# A nanobody against the GIY-YIG domain of UvrC

A phenylalanine on a target helix marks this binding site, with arginines on one side and a strand of alternating greasy and acidic residues on the other. The target was the GIY-YIG domain of UvrABC system protein C from Prochlorococcus marinus. Nothing was tested at the bench; every structure and outcome was computed.

Target sequence: NDPGCYLMKDGEDRLLYVGKSKKLRNRVRSYFRSGNELSPRISLMVRQVADIELIVTDNESEALTLESNLIKSHQPYFNV

Starting nanobody: QVQLQESGGGLVQAGGSLRLSCAASGSNLDDYLFGWYRQAPGKQRELVAVIFLSYTRQADSVKGRFTISRDNAKNTVYLQMDSLRPEDTAVYYCNAKLVENPALRYWGQGTQVTVSS

Folding the sequences together gives this model.
Amino acid sequence: NDPGCYLMKDGEDRLLYVGKSKKLRNRVRSYFRSGNELSPRISLMVRQVADIELIVTDNESEALTLESNLIKSHQPYFNV
Amino acid sequence: QVQLQESGGGLVQAGGSLRLSCAASGSNLDDYLFGWYRQAPGKQRELVAVIFLSYTRQADSVKGRFTISRDNAKNTVYLQMDSLRPEDTAVYYCNAKLVENPALRYWGQGTQVTVSS
């Protein structure tokens, strides 16, 4: 349950959303539990998910930097 | 290491039903994103449905006709296929992807579904 980034992808391998967490397993699973409290935008994103990729980092600072770079380079639709 | 064994395929008339099973040995179902995929001759493999924890999603082409589910006690993922059409004819594959390490993915050998008119 490591720090890093998670990449949510649709059924055509398109990147929907990038996020970071200090505990990747917990954060990713929270999107998919019943009774979760997701914003309307994030809920719409989650309903399109067909694949998830994780990139583990050594610490939270590296996860923040990686997240920023991934968002800048890919401009995922559901990231603001 | 997870091993996946599909079963339940066969020949069925249009309008009929089949239930596919994917027995997942060596795994805790909660740790994996499971999917059913299909591939008809000469076509690209396409996603049919996925399940992870309480989340399920069916592809638009089968929405309302196919339902993915699972039984943790039997360590098995299911695809209930109703109102089958000839265009559903394909080899159906079960896929498991370990969420904590998505590079670890596993495929079953596939089960043939043939829908006759």
């Amino acid at each position: 349950n490591d720090p890093g980034c998670y990449l949510m992808k649709d059924g055509e391998d398109r990147l929907l959303y990038v996020g970071k967490s200090k505990k990747l397993r917990n954060r990713v699973r929270s999107y998919f539990r019943s009774g979760n409290e997701l914003s309307p935008r994030i809920s719409l994103m989650v309903r399109q998910v067909a694949d998830i990729e994780l990139i583990v980092t050594d610490n939270e600072s590296e996860a923040l930097t990686l997240e920023s770079n991934l968002i800048k380079s890919h401009q995922p639709y559901f990231n603001v | 290491q997870v091993q996946l064994q599909e079963s339940g395929g066969g020949l069925v008339q249009a309008g009929g039903s089949l239930r596919l099973s994917c027995a997942a040995s060596g795994s805790n179902l909660d740790d994996y994103l499971f999917g059913w995929y299909r591939q008809a001759p000469g076509k690209q493999r396409e996603l049919v449905a996925v399940i992870f924890l309480s989340y399920t999603r069916q592809a638009d082409s089968v929405k309302g006709r196919f339902t993915i589910s699972r039984d943790n006690a039997k360590n098995t993922v299911y695809l209930q296929m109703d109102s089958l059409r000839p265009e559903d004819t394909a080899v159906y594959y079960c896929n498991a992807k370990l969420v904590e390490n998505p590079a670890l993915r596993y495929w079953g050998q596939g089960t043939q579904v043939t829908v006759s008119s």

Numbering runs sequentially along each chain, without an antibody scheme. All substitutions were in the binder, each trial building on the best design so far, the parent sequence.

At the start, the binder's CDR2 lay against target F32 and V46 to A50. CDR1 and CDR3 met target R25, R29 and the strand around D51.

## Trial 1

F52W, S54A and Y55F seemed, in the prediction, to diminish affinity sharply. The variant could not be placed reliably. All three CDR2 residues had touched target F32. The changes enlarged one ring and removed hydroxyls from residues that had hydrogen-bonded to target backbone, but their effects could not be separated.

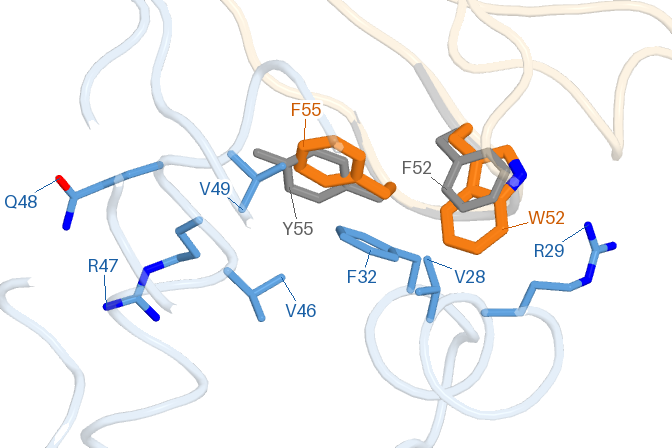
Y55F and F52W laid onto the parent's pose near target F32, V46 and R47, with old side chains gray, new ones orange and target residues blue. Throughout, dashed lines are the polar contacts of just the one model drawn; the description keeps to bonds found in a majority of the models.

## Trial 2

For L33R with L53Q, predicted affinity fell far below the parent's. Binder L33 in CDR1 had covered target A50, D51 and I52, while binder L53 leaned on target R29. No dependable complex emerged, perhaps because polar groups suited these packing positions poorly.

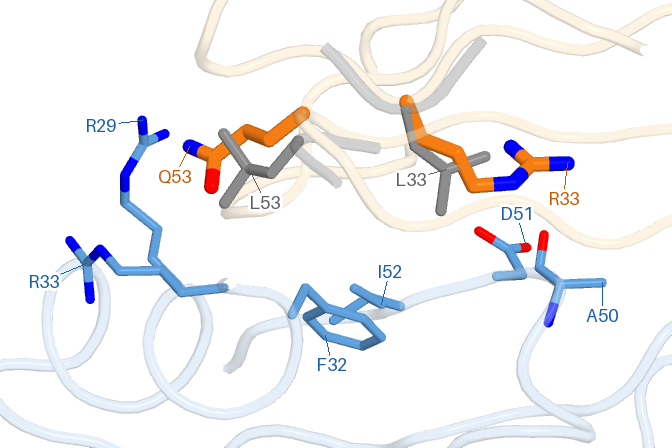
L33R and L53Q overlaid on the parent's pose beside target R29, A50, D51 and I52.

## Trial 3

D31L and E100I came next, and modelled binding worsened greatly. Binder D31 had formed salt bridges with target R25 and R29, and binder E100 with R25. Hydrophobic replacements could not offset those positive charges, which may explain why the docking became uncertain.

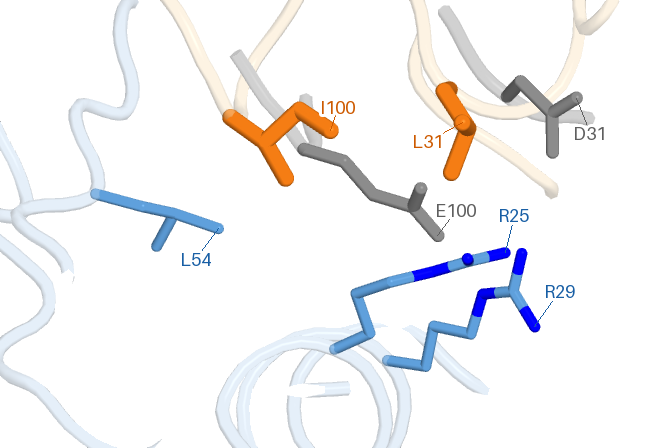
E100I and D31L near target R25, R29 and L54.

## Trial 4

The Y55W, V99R variant was compared with the parent, and its predicted binding was judged much worse. Binder Y55 had nestled among target F32, V46, R47 and V49, and binder V99 had grazed target V28 and L54. Extra bulk or a charge beside greasy residues could have explained the lack of a trustworthy pose.

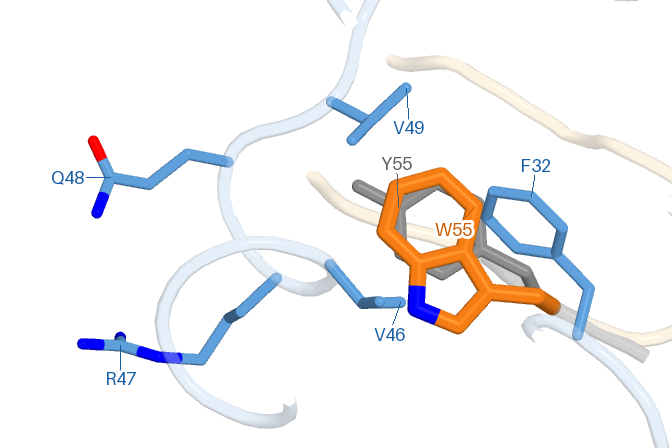
Y55W among target F32, V46, R47 and V49.

## Trial 5

Grafting S54G, Y55F and V99I onto the parent greatly loosened its predicted grip. Binder G54 only brushed target F32, giving up the serine's hydrogen bonds. Binder F55 kept much of the tyrosine's packing but none of its bonds to target backbone. Binder I99 reached target I52, while the salt bridge from binder K97 to target D51 disappeared. The polar losses plausibly outweighed the gain.

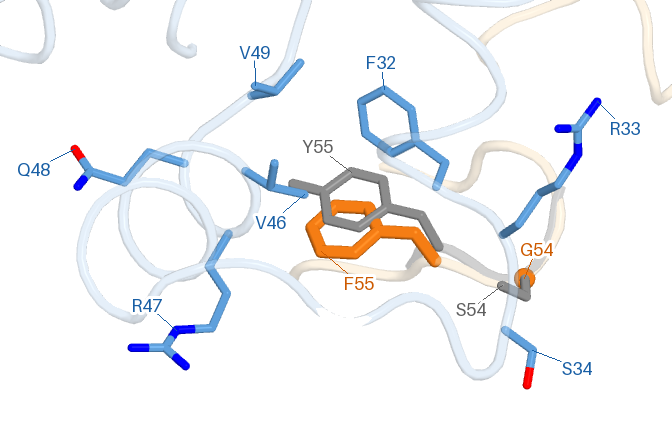
Y55F and S54G beside target F32, S34, V46 and R47.

## Trial 6

With S54R, Y55N and K97F, computed engagement with the target faded badly. The changes put a long side chain against the target's S34 loop, removed the neighbouring ring and ended the lysine's pairing with target D51. No reliable structure showed which mattered most.

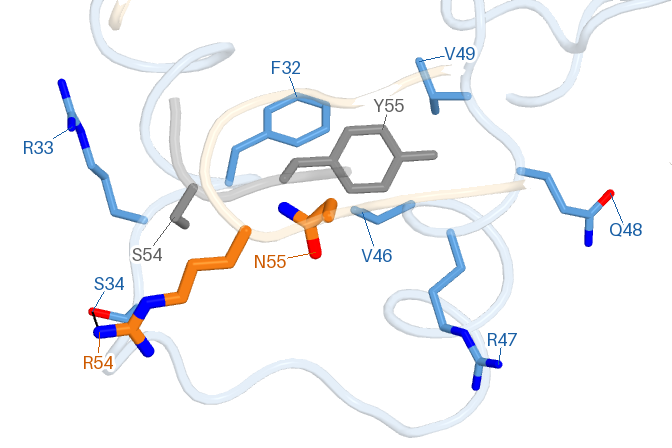
Y55N and S54R near target F32, S34 and R47.

## Trial 7

S54A and R57H seemed to enhance predicted affinity. Binder A54 rested against target R33 and S34 and hydrogen-bonded to target F32 backbone to backbone, which needs no hydroxyl. Binder H57, like the arginine, bonded to the backbone of target R47 and touched Q48. Binder L33 slipped off target I52.

Shedding a positive charge near target R47 may have helped, though neither substitution was isolated. Both were carried forward.

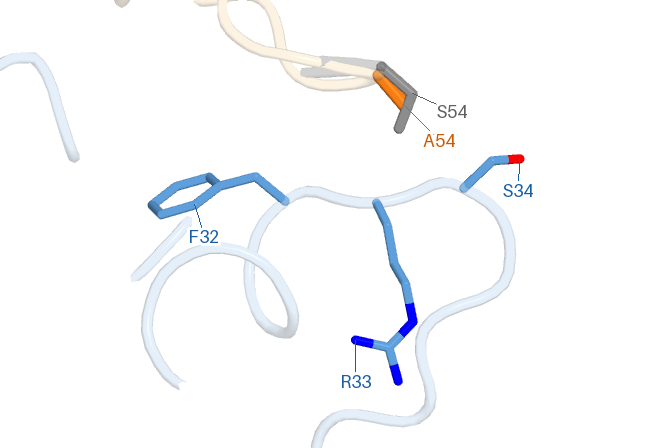
S54A against target F32, R33 and S34.

## Trial 8

L33V, Y55Q and K97E brought a steep decline in predicted affinity. Binder K97 had paired with target D51 and bonded to the backbone of target I52, so glutamate probably set like charges together. Shortening binder L33 and losing the tyrosine ring may also have contributed to the unresolved pose.

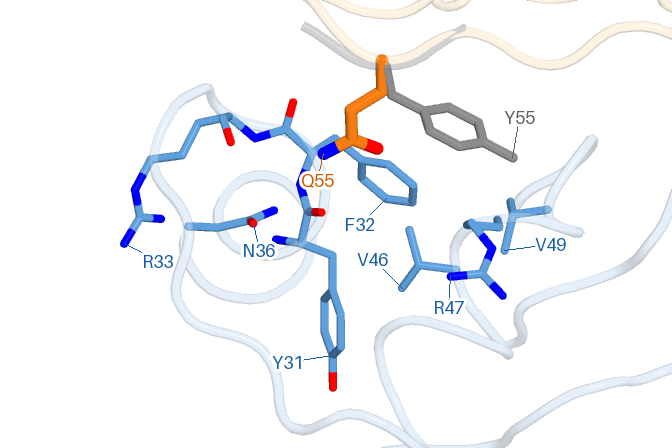
Y55Q placed on the parent's pose near target F32, V46, R47 and V49.

## Trial 9

Under Y55A and V99I, modelled binding held about level. Binder A55 touched only target F32, surrendering the tyrosine's hydrogen bonds. Meanwhile binder I99 and L33 settled against target I52, and binder F52 against target R29. That packing may have compensated; the tyrosine was evidently dispensable here. The parent was retained.

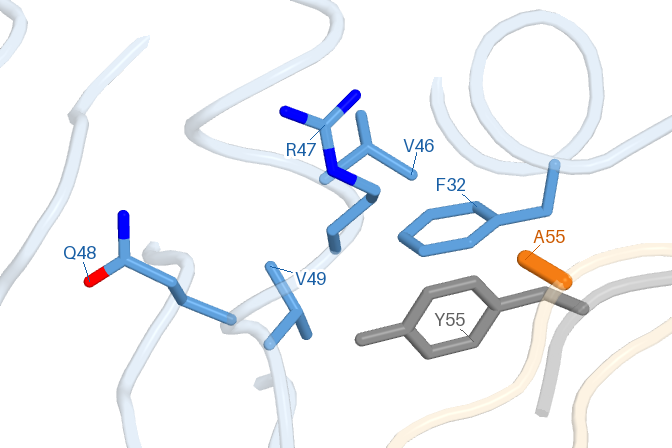
Y55A with target F32, V46, R47 and V49.

## Trial 10

The K97Y, E100D, P102F variant was judged far worse in computed binding. These CDR3 positions had contacted target D51, R25 and the E53–L54 stretch, respectively. The complex could not be modelled with confidence, possibly because the lysine's charge was gone or the new rings crowded the strand.

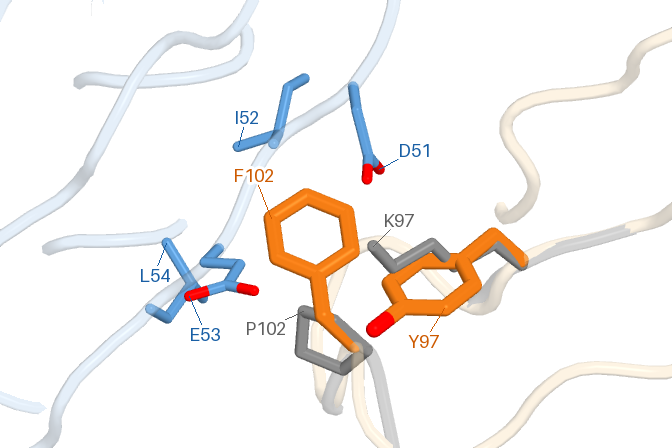
P102F and K97Y superimposed on the parent's pose along target D51 to L54.

## Trial 11

Introducing N28D and H57N loosened the predicted grip. Binder position 28 in CDR1 made no lasting contact either way. Binder N57 kept the bond to target R47's backbone but left target Q48, suggesting that asparagine covered too little surface. Binder L33 regained target I52, yet the parent stayed ahead.

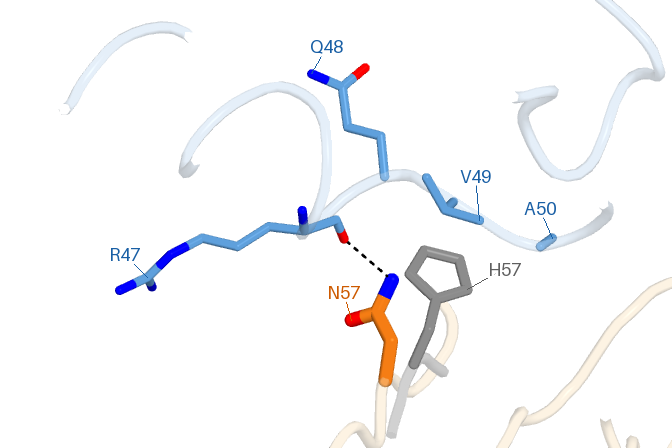
H57N next to target R47 and Q48.

## Trial 12

With L33I, K97R and E100F, modelled engagement weakened greatly. Binder R97 preserved the lysine's polar contacts, and binder I33 met target I52. Binder F100 lay against target R25 and L54 but forfeited the salt bridge. Binder V99 gained packing as binder P102 left target L54. The lost charge pair was a plausible cause, though not an isolated one.

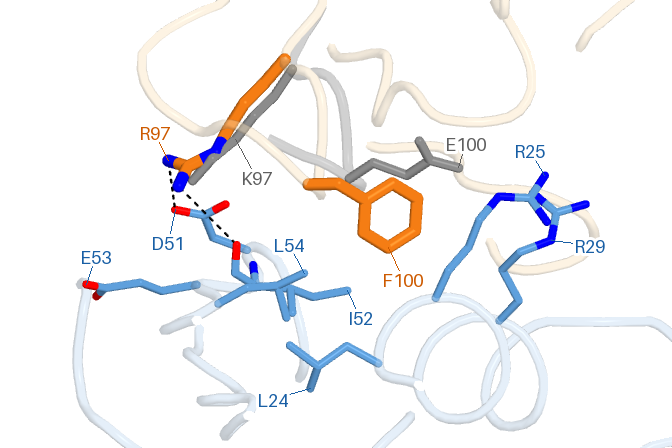
K97R and E100F near target R25, D51, I52 and L54.

## Trial 13

Y55F and E100D appeared to diminish predicted affinity severely. Binder D100 paired with both target R25 and R29. Binder F55, however, lost the tyrosine's hydrogen bonds and shifted from target R47 and V49 toward N36. Despite added packing along the strand, binder K97 released target D51 and I52, and binder D30 lost its bond to target R29.

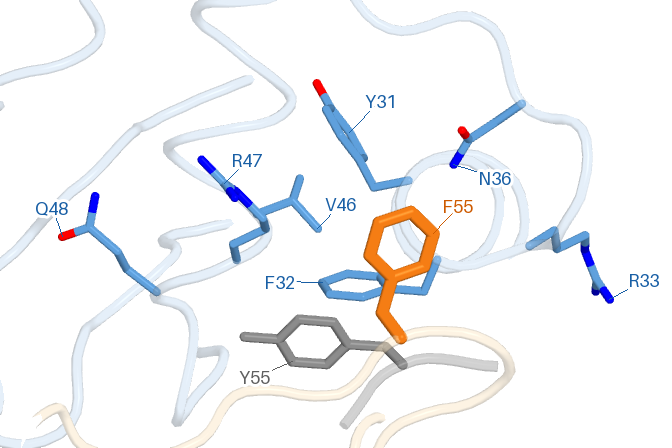
Y55F among target F32, N36, V46 and R47.

## Trial 14

Y55H with E100D improved on the parent's predicted affinity. Binder H55 sat against target F32 and R47 and hydrogen-bonded to the backbone of target V49. Binder D100 again paired with target R25 and R29. Binder L33 and F52 gained packing, though binder D30 again lost its bond.

Only position 55 differed from trial 13, so histidine clearly outperformed phenylalanine. A ring there may need a polar group that reaches target backbone, a demand that small alanine would sidestep. Both substitutions were kept.

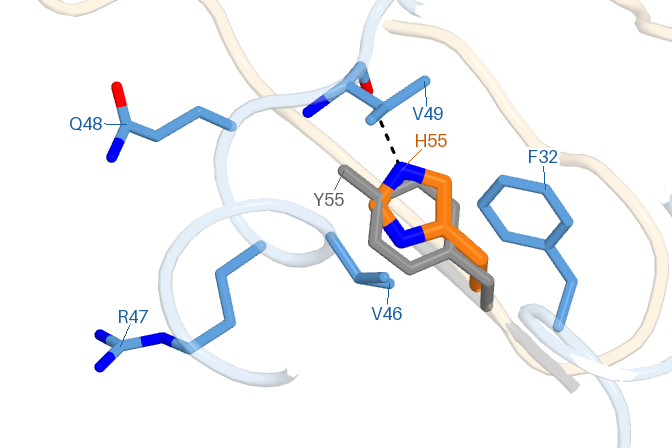
Y55H beside target F32, R47 and V49.

## Trial 15

On adding D30N and L53I, predicted binding worsened. Binder N30 still only skimmed target R29, and binder I53 touched target R29 and F32 as leucine had. Binder H57 left target Q48, as position 57 had in trial 11. The contacts otherwise explained little.

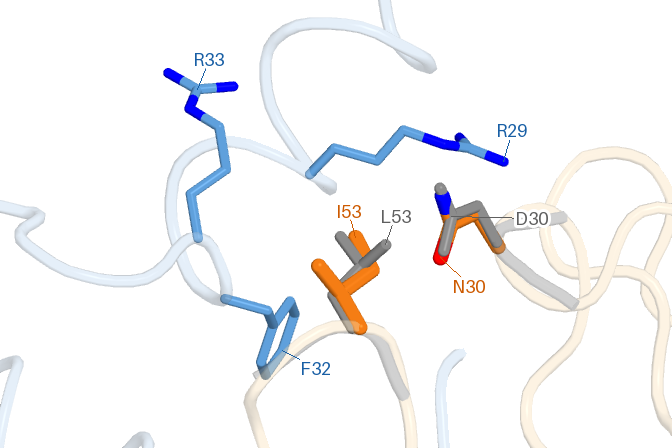
L53I and D30N near target R29 and F32.

## Trial 16

The H55A, D100E, A103G variant was judged better than the parent in modelled binding. Binder A55 kept only target F32, binder E100 made just glancing contact with target R25 and L54, and binder G103 had no stable partner.

Along the strand, binder L33 gained target A50, binder V99 gained target I52, and binder N101 bonded to target L54's backbone. Binder K97 and P102 left target E53, and P102 also left L54. Glycine's flexibility may have let CDR3 resettle, but no substitution could be credited alone. All three were carried forward.

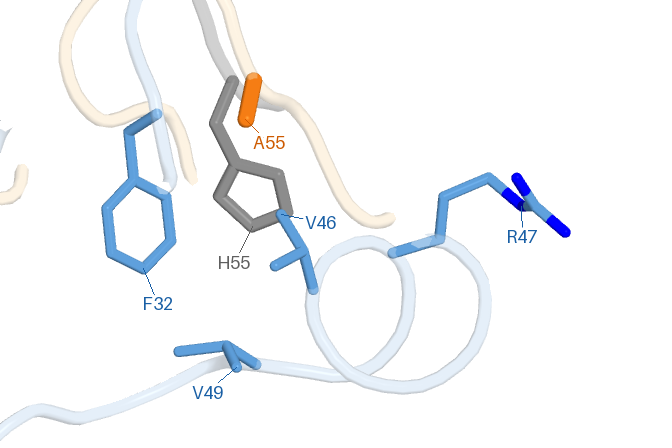
H55A with target F32, V46, R47 and V49.

## Trial 17

Grafting on D31Y and V50L greatly loosened the computed grip. Binder D31 had paired with target R25, and binder V50 had touched target A50. Losing the acid, as in trial 3, or crowding the alanine could have accounted for the uncertain pose.

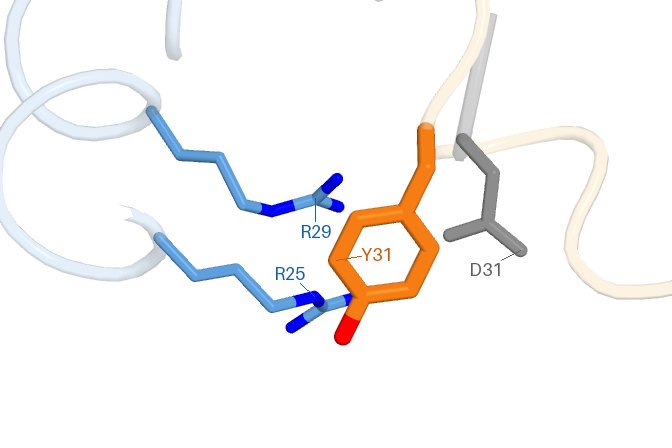
D31Y laid onto the parent's pose beside target R25 and R29.

## Trial 18

With L33T and L53Q, predicted engagement dropped steeply. The binder leucines had covered target A50 to I52 and target R29 and F32, respectively. As in trial 2, making both more polar left no credible pose, so their roles remained entangled.

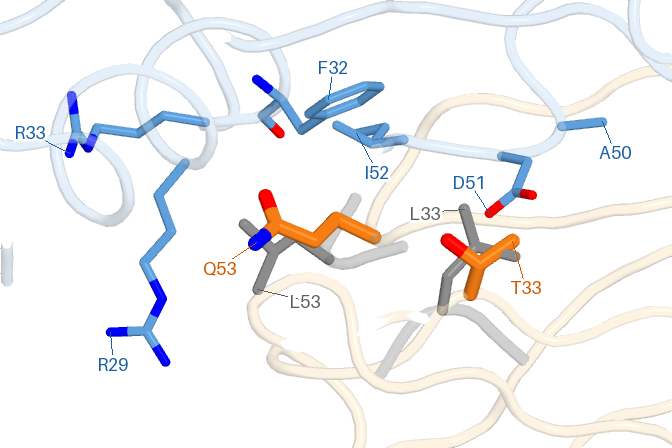
L53Q and L33T near target R29, F32, A50 and I52.

## Trial 19

F52L and N101H seemed to cut predicted affinity heavily. Binder F52 had spanned target R29, F32 and I52, while binder N101 had touched target L54 and V56 and bonded to L54's backbone. Leucine may have underfilled its space, or histidine misplaced that bond; no firm pose settled the question.

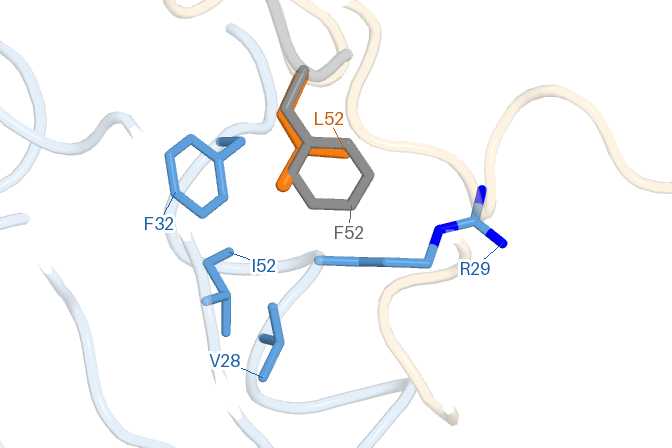
F52L among target V28, R29, F32 and I52.

## What the predictions favor

The best design came from trial 16 and differed from the start by S54A, Y55A, R57H and A103G. Its interface was confidently modelled, and its predicted binding was far better.

Final nanobody: QVQLQESGGGLVQAGGSLRLSCAASGSNLDDYLFGWYRQAPGKQRELVAVIFLAATHQADSVKGRFTISRDNAKNTVYLQMDSLRPEDTAVYYCNAKLVENPGLRYWGQGTQVTVSS

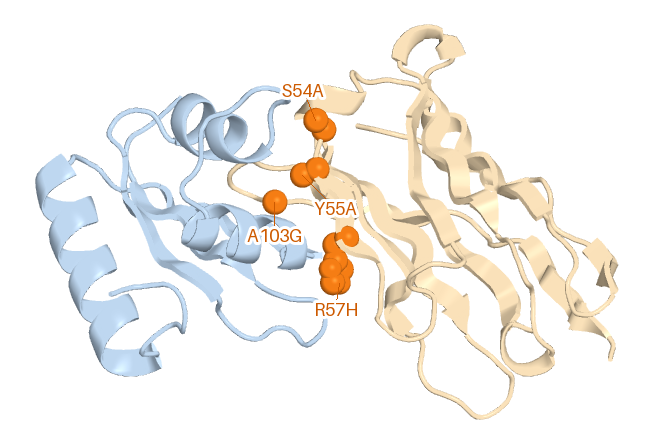
The final complex, with the target pale blue, the binder pale orange and side chains differing from the start as orange spheres.

Because substitutions came in groups, most preferences were inferred. Around target F32, the predictions favored hydrophobic F52 and L53 in the binder, alanine at 54, and alanine or histidine at 55. Binder H57 suited target R47 and Q48. Along the target strand, they favored greasy L33, V50 and V99, hydrogen bonding from N101, and a flexible G103 nearby. Charges were complementary: binder D31 faced target R25, and binder K97 and R105 faced target D51.

The predictions argued against phenylalanine at binder position 55, polar replacements for the leucines at 33 and 53, removing the acids at 31 or 100, and losing the positive charge at 97.